# Substitutions in a minibinder against a DUF4440 protein

The target was the DUF4440 domain-containing protein from Buchananella hordeovulneris.

Target sequence: MSRDAWAREEALLQPAVRADPATVARLLSPDFVEFGLSGRSWQRAETIAALSARPANTAGYVLIDRQARLLDADTVELTYRLKIGARSSRRTSRWRYDGERLRCYFHRGVAED

Starting binder sequence: GEFSPEDREFFEKHREEYLKSAEKAVKQLKALGKSDEEIVRGILDAWSSDDYLAEAVKEVLKR

A model of the two together, with the target as the first chain:
Amino acid sequence: MSRDAWAREEALLQPAVRADPATVARLLSPDFVEFGLSGRSWQRAETIAALSARPANTAGYVLIDRQARLLDADTVELTYRLKIGARSSRRTSRWRYDGERLRCYFHRGVAED
Amino acid sequence: GEFSPEDREFFEKHREEYLKSAEKAVKQLKALGKSDEEIVRGILDAWSSDDYLAEAVKEVLKR
């Protein structure tokens, strides 16, 4: 479960995966919500628009201090620090199986500084 | 925050790609009813948070 969730979390950072909005949409639950660094929330459509628009030549992403926690039999919570350029943030994603499909229903970022 | 010299150099090297991506993001977010201010803040704050994309978005919205 956690290996599959990490693979999908990292795939959303890969240009080839996110360049296709349909692929991004399949990774997000219908009730997906994300909370940004300021506490602002976006729903699924906004997140798809932003993720699928990211350029192929992104700055180096570094995920560090990765941890995974089972919340229940079908749900895993991922936490990690994400460094992009000069920014550092602490990220939380929650992935849940819906049948055989593993989808993210929650993401939150908090600025570390 | 403001770009470091290294960040500025990286952004300028890839400017065309970032502006192209920003145009796509702005078009889609405006179609969802977001204001210019909401778009800039959302890009800065979002899961896909990317200071370079946010800079390009600001340029697209200025024009």

Every structure and binding outcome here came from computation, and none was measured.

## The binder's 46–51 segment and first helix

In round 1, A46H/D51Y appeared to have no effect on predicted binding. Binder A46, in a loop, had only grazed the target, whereas H46 hydrogen-bonded to target E34 and lay against W42 and A50. In binder helix 3, Y51 still touched target R87 but lost the aspartate's salt bridge. A gain may have offset a loss, though neither substitution was tested alone. The starting design remained the template, meaning the best design so far, on which each round was built.

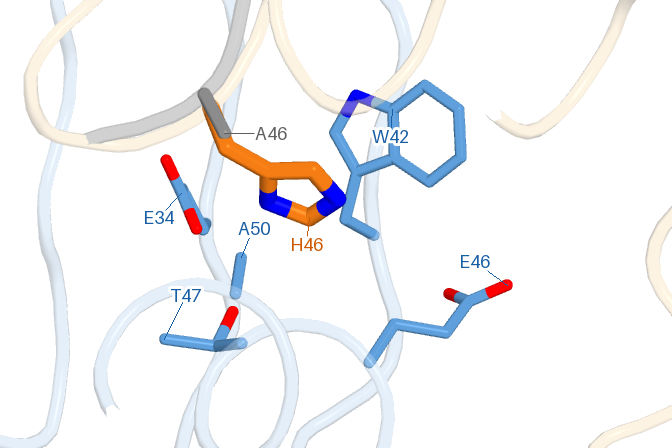
Binder A46H beside target E34, W42 and A50, with the old side chain gray, the new one orange and target residues blue. Here and below, any dashes link polar atoms that lie close in one sampled model; the discussion ignores those that don't recur across predictions.

In round 2, modelled binding by the Q28L variant resembled that of the template. Glutamine and leucine at this helix 1 position both rested on target A49, while neighboring binder L29 lost its contact there, possibly cancelling any benefit of a more hydrophobic side chain. Q28 stayed.

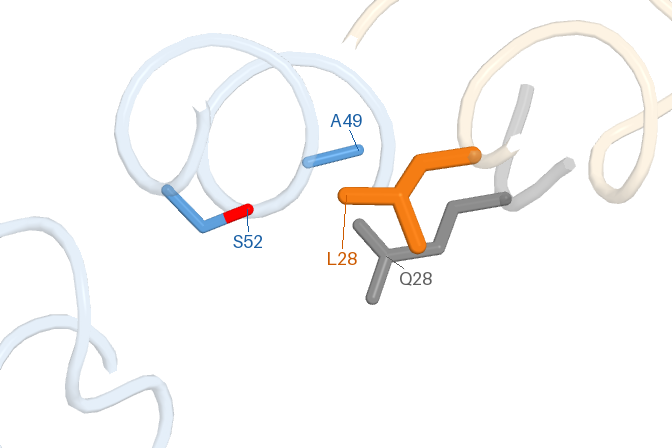
Binder Q28L beside target A49 and S52.

Relative to the template, E17S in round 3 did not alter the predicted association. Binder E17, in helix 1, had hydrogen-bonded to target N57, while the shorter serine only skimmed P55 and A56. That bond seemed dispensable here, and the template was unchanged.

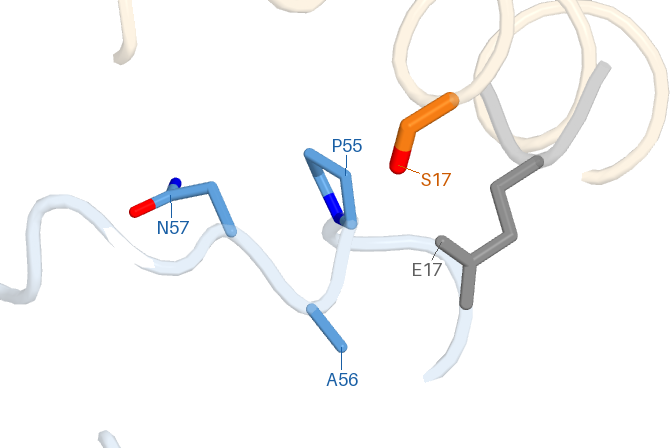
Binder E17S near target P55, A56 and N57.

## The target's loops at S38 and R54–N57

With D45E included in round 4, the binder was expected to track the template closely. In binder helix 2, E45 kept the aspartate's contact with target G36 and hydrogen bond to S38, adding bonds to the S38 backbone and to R40, including a salt bridge. Desolvating and ordering a longer charged side chain may have cost as much as these returned. D45 stayed.

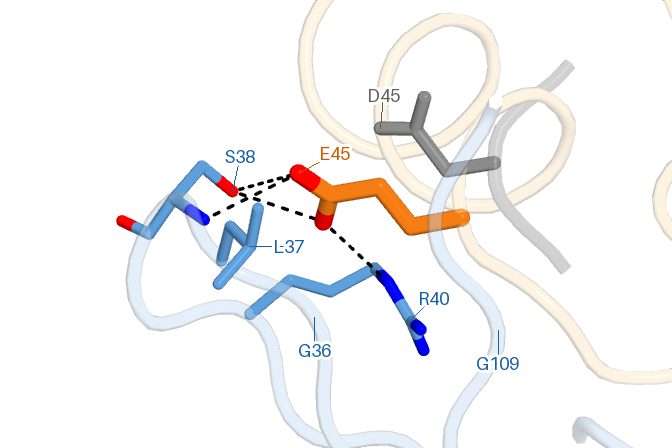
Binder D45E with target G36, S38 and R40.

The bottom line on E17Q in round 5 was that computed binding was unaffected. The neutral glutamine gave up the hydrogen bond to target N57 and only brushed P55 through N57. Like serine, it suggested that this template did not depend on the bond, and it was not kept.

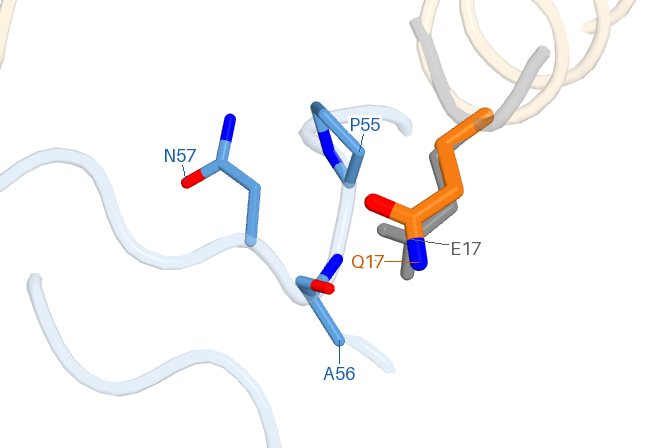
Binder E17Q near target P55, A56 and N57.

In round 6, S48G appeared to improve predicted binding. Binder S48, in the loop after helix 2, had leaned on target L51 and hydrogen-bonded through its backbone to R54. Glycine made only glancing contact with target L13, R18, L51 and I84, so contacts did not explain the gain. Its backbone freedom may have let the loop settle with less strain. S48G entered the template.

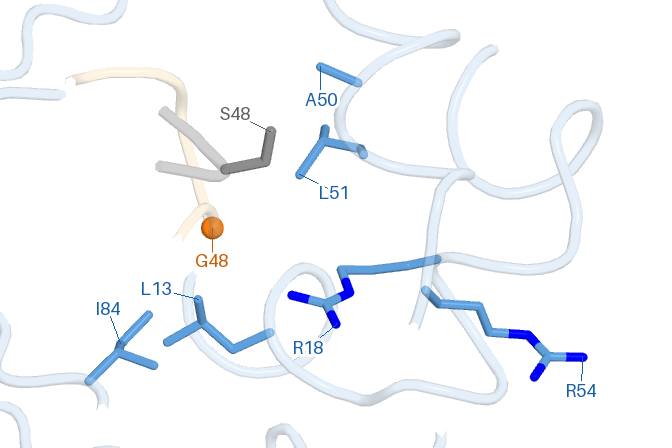
Binder S48G among target L13, R18, L51, R54 and I84.

## Binder positions 21 and 51

In round 7, predicted binding by the S21V variant trailed far behind that of the template. Binder S21, in helix 1, had hydrogen-bonded to the backbone of target R54 and touched P55. The variant could not be placed reliably on the target, leaving no new contacts to interpret. Valine lacks a hydroxyl and branches close to the backbone, and either might have mattered. It was dropped.

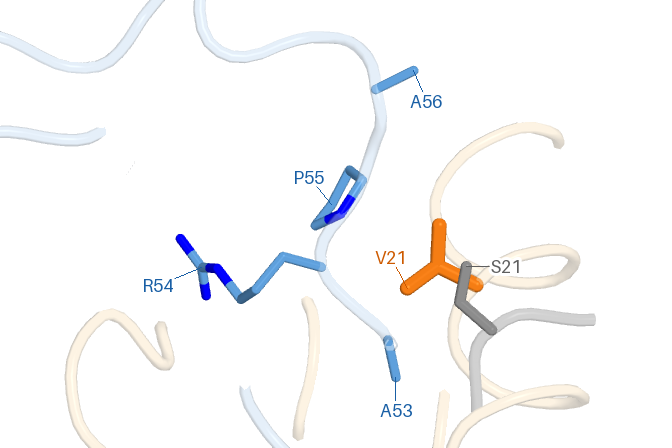
Binder S21V beside target A53, R54, P55 and A56.

Relative to the template, D51L in round 8 weakened the modelled association. Leucine stayed against target R87 but could not form the aspartate's salt bridge. Lost charge pairing was at most a partial explanation, since binder D7 picked up a bridge to R87, and tyrosine had been tolerated at position 51 alongside A46H on the earlier template. D51 was retained.

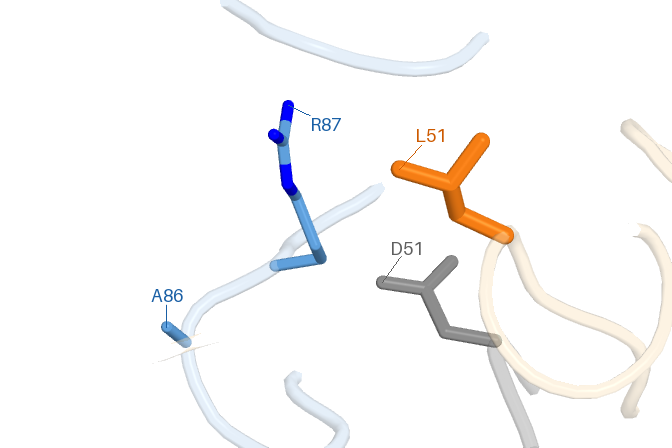
Binder D51L beside target A86 and R87.

With S21Y included in round 9, the binder was expected to underperform the template. Tyrosine lay against target A53 and R54 but lost the serine's hydrogen bond and its P55 contact. The ring's packing may have partly compensated, as the setback was smaller than with valine. S21 stayed.

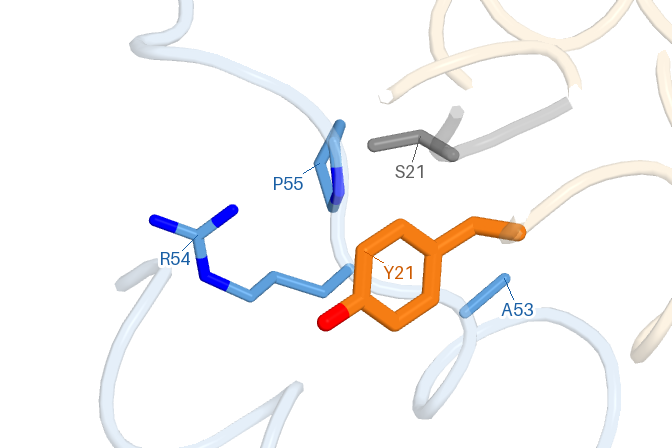
Binder S21Y against target A53, R54 and P55.

## Helix 2 against target W42

The bottom line on G1S/G42A in round 10 was improved predicted binding. Binder residue 1 had no lasting target contact in either form. In helix 2, G42 had scarcely reached target R40 and W42, whereas A42 set its methyl group against W42. Binder K24 and A25 also gained contacts with target S52 and A53, respectively. Alanine's added packing and preference for helices made it the likelier contributor, but no variant separated the two substitutions. Both entered the template.

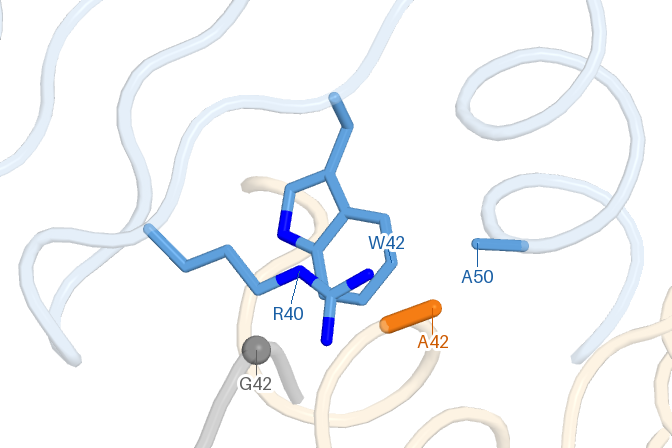
Binder G42A with target R40, W42 and A50.

In round 11, A42F appeared to impair modelled binding severely. Phenylalanine kept the contact with target W42 and extended to E46 and A50, but binder S21 and K24 lost their hold on target A53 and S52. The large ring may have acted as a wedge where a methyl group had fitted. A42 stayed.

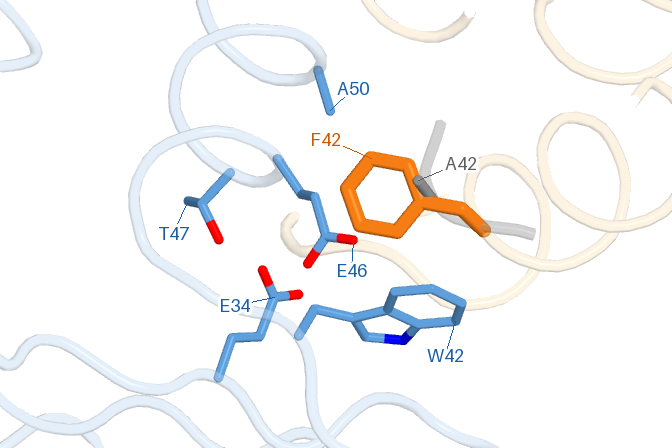
Binder A42F with target W42, E46 and A50.

## Helix 1 along target A53–N57

In round 12, computed binding by the S21A variant fell far short of the template's. Serine had sat against target A53 and R54, while alanine met P55 instead, and binder K24 lost its contacts with target A19 and S52. In this template S21 showed no hydrogen bond, so the loss might have reflected a change in how the helix was seated. The substitution was discarded.

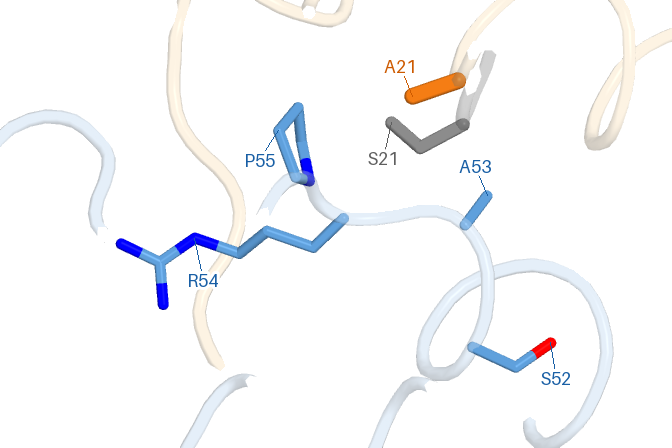
Binder S21A beside target S52, A53, R54 and P55.

Relative to the template, E17Q in round 13 weakened the predicted association. Binder E17 had only grazed target A56, and glutamine gained a hydrogen bond to N57. Elsewhere, however, binder F10, K24 and A46 lost contacts with target N57, S52 and L51, which may have outweighed it. A substitution that was neutral in round 5 was thus unfavorable in this background, and E17 stayed.

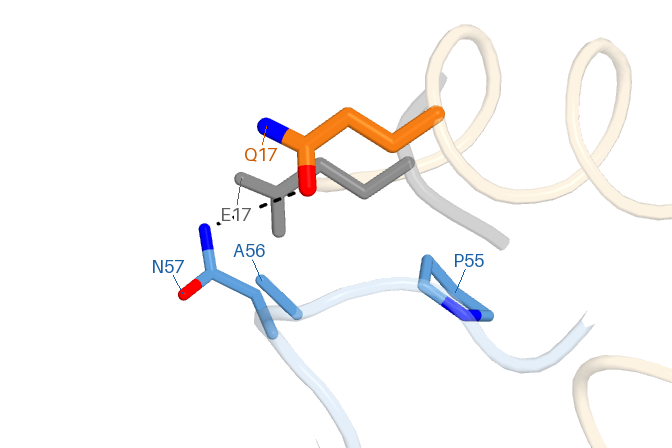
Binder E17Q alongside target P55, A56 and N57.

## Around the target's A45–S52 helix

With W47P included in round 14, the binder was expected to underperform the template by a wide margin. The binder's loop tryptophan had contacted target L12, F32, E34, T47 and H107, with a backbone hydrogen bond to R18. Proline gained target L51 but lost L12, F32 and that bond. Its small ring, missing amide hydrogen and rigid backbone could each have contributed. W47 was retained.

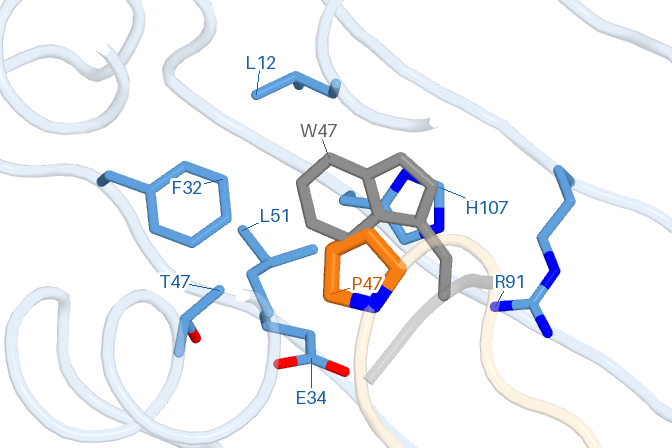
Binder W47P among target L12, F32, E34, T47, L51 and H107.

The bottom line on A25F in round 15 was much poorer computed binding. Binder A25, in helix 1, had rested on target A53, and phenylalanine spread over A49 and A50 as well. Meanwhile binder K24 and L29 lost contacts, and binder R41 came close to the like-charged target R40. As at position 42, bulk seemed to disturb a close fit. A25 stayed.

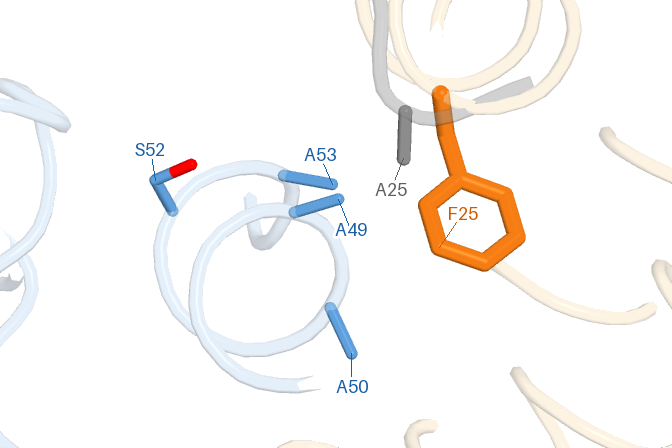
Binder A25F against target A49, A50 and A53.

In round 16, Q28L appeared to improve predicted binding. Binder Q28 had by now only brushed target A49 and S52, whereas leucine settled onto A49, a nonpolar partner for that methyl group. Binder E37 also gained a salt bridge with target R40. In round 2, where this substitution was neutral, glutamine had already been seated on A49, so leucine may have had more to add here. Q28L entered the template.

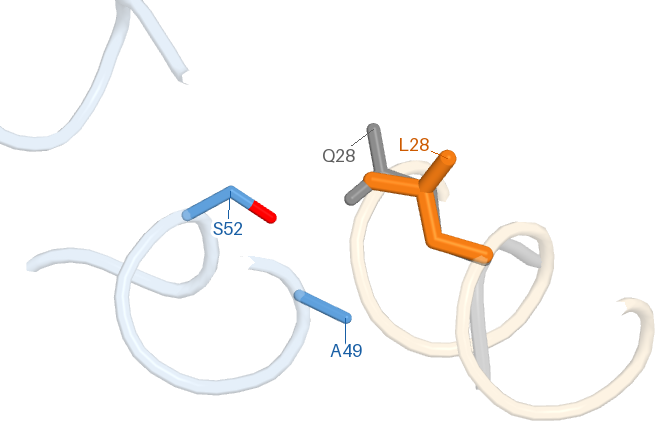
Binder Q28L next to target A49 and S52.

In round 17, modelled binding by the A46G variant trailed that of the template greatly. Binder A46 had nestled against target A50 and L51, while glycine only skimmed E34 and R91. The binder shifted on the target, and its H14 and Y18 lost contact with target A56. The methyl group probably helped anchor the loop, and A46 was kept.

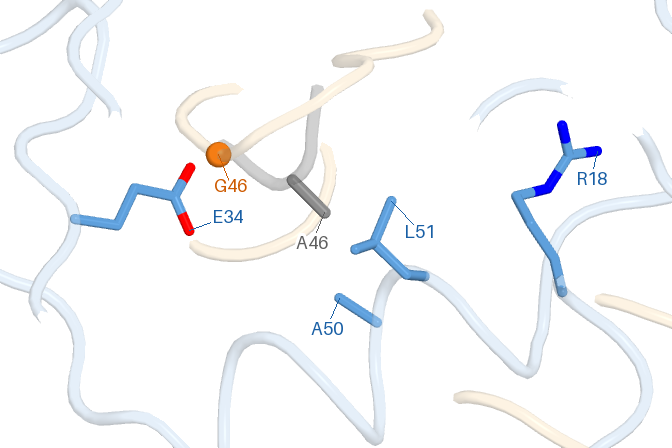
Binder A46G with target R18, E34, A50 and L51.

## The target's A53–A56 loop

Relative to the template, S21A in round 18 sharply weakened the predicted association. Serine had touched target A53 and hydrogen-bonded to the R54 backbone. Alanine lay against R54 and P55 without that bond, the binder moved, and its H14, E17 and Y18 all lost target A56. This again suggested that serine helped position helix 1, and S21 stayed.

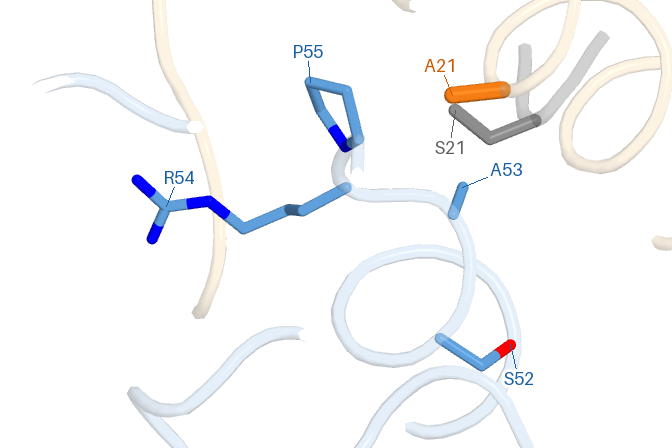
Binder S21A near target A53, R54 and P55.

With D7E/S21A included in round 19, the binder was expected to fall far below the template. Binder residue 7, in helix 1, made no persistent target contact as either acid. A21 touched target A53 and P55 but lacked the bond to R54, and the same A56 contacts disappeared. Since S21A alone had been very costly on this template, it probably accounted for the loss, with no evident rescue by D7E. Neither was kept.

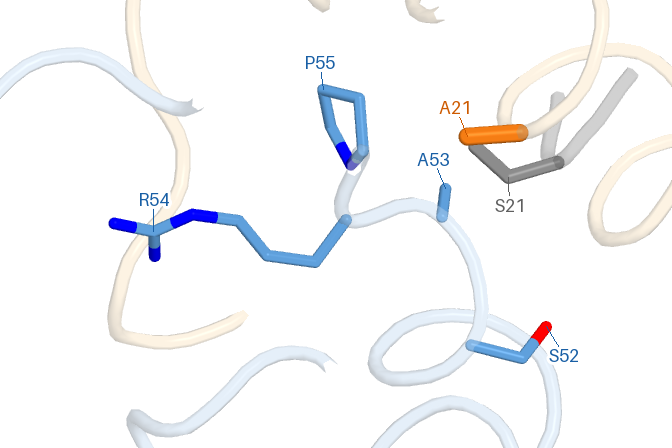
Binder S21A with target S52, A53, R54 and P55.

## What the target wants from a binder

The best design was the round 16 template, G1S/Q28L/G42A/S48G, which had a confidently modelled interface and was predicted to bind far better than the start.

Final binder sequence: SEFSPEDREFFEKHREEYLKSAEKAVKLLKALGKSDEEIVRAILDAWGSDDYLAEAVKEVLKR

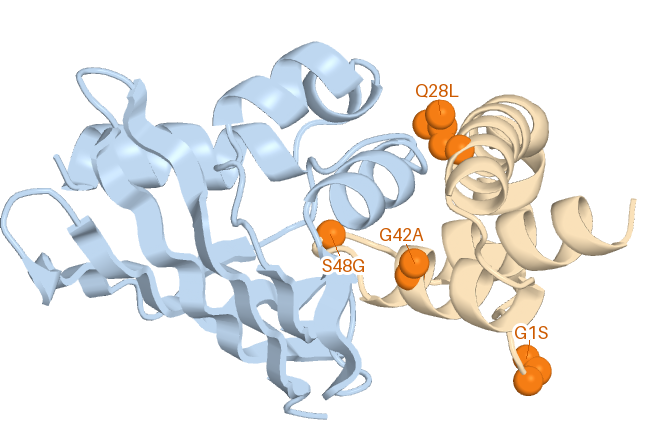
The whole final complex, with the target pale blue, the binder pale orange and side chains that differ from the start as orange spheres.

The predictions favored a close nonpolar fit along the target's alanine-rich stretch from A45 to A53. Binder L28, L29 and L32 covered one end, while A25, I43, A46 and L53 gathered around target A50, L51 and A53. Alanine suited binder positions 25 and 42, the latter against target W42. In the binder's loop, the favored residues were alanine over glycine at 46, tryptophan over proline at 47, and glycine over serine at 48.

Among polar positions, the predictions most consistently favored a small hydroxyl-bearing serine at binder position 21, beside the backbone of target R54. Acidic binder E37, E38 and D45 met target S38, R40 and W42, and binder K34 paired with target E46, although of these only D45 was varied.

The changes to avoid, by these predictions, were phenylalanine at binder position 25 or 42, glycine at 46, proline at 47, and alanine, valine or tyrosine at 21. Leucine at 51 and, on a later template, glutamine at 17 were also disfavored. Added contacts alone did not ensure better predicted binding, and a neutral substitution was worth retesting once the template had changed.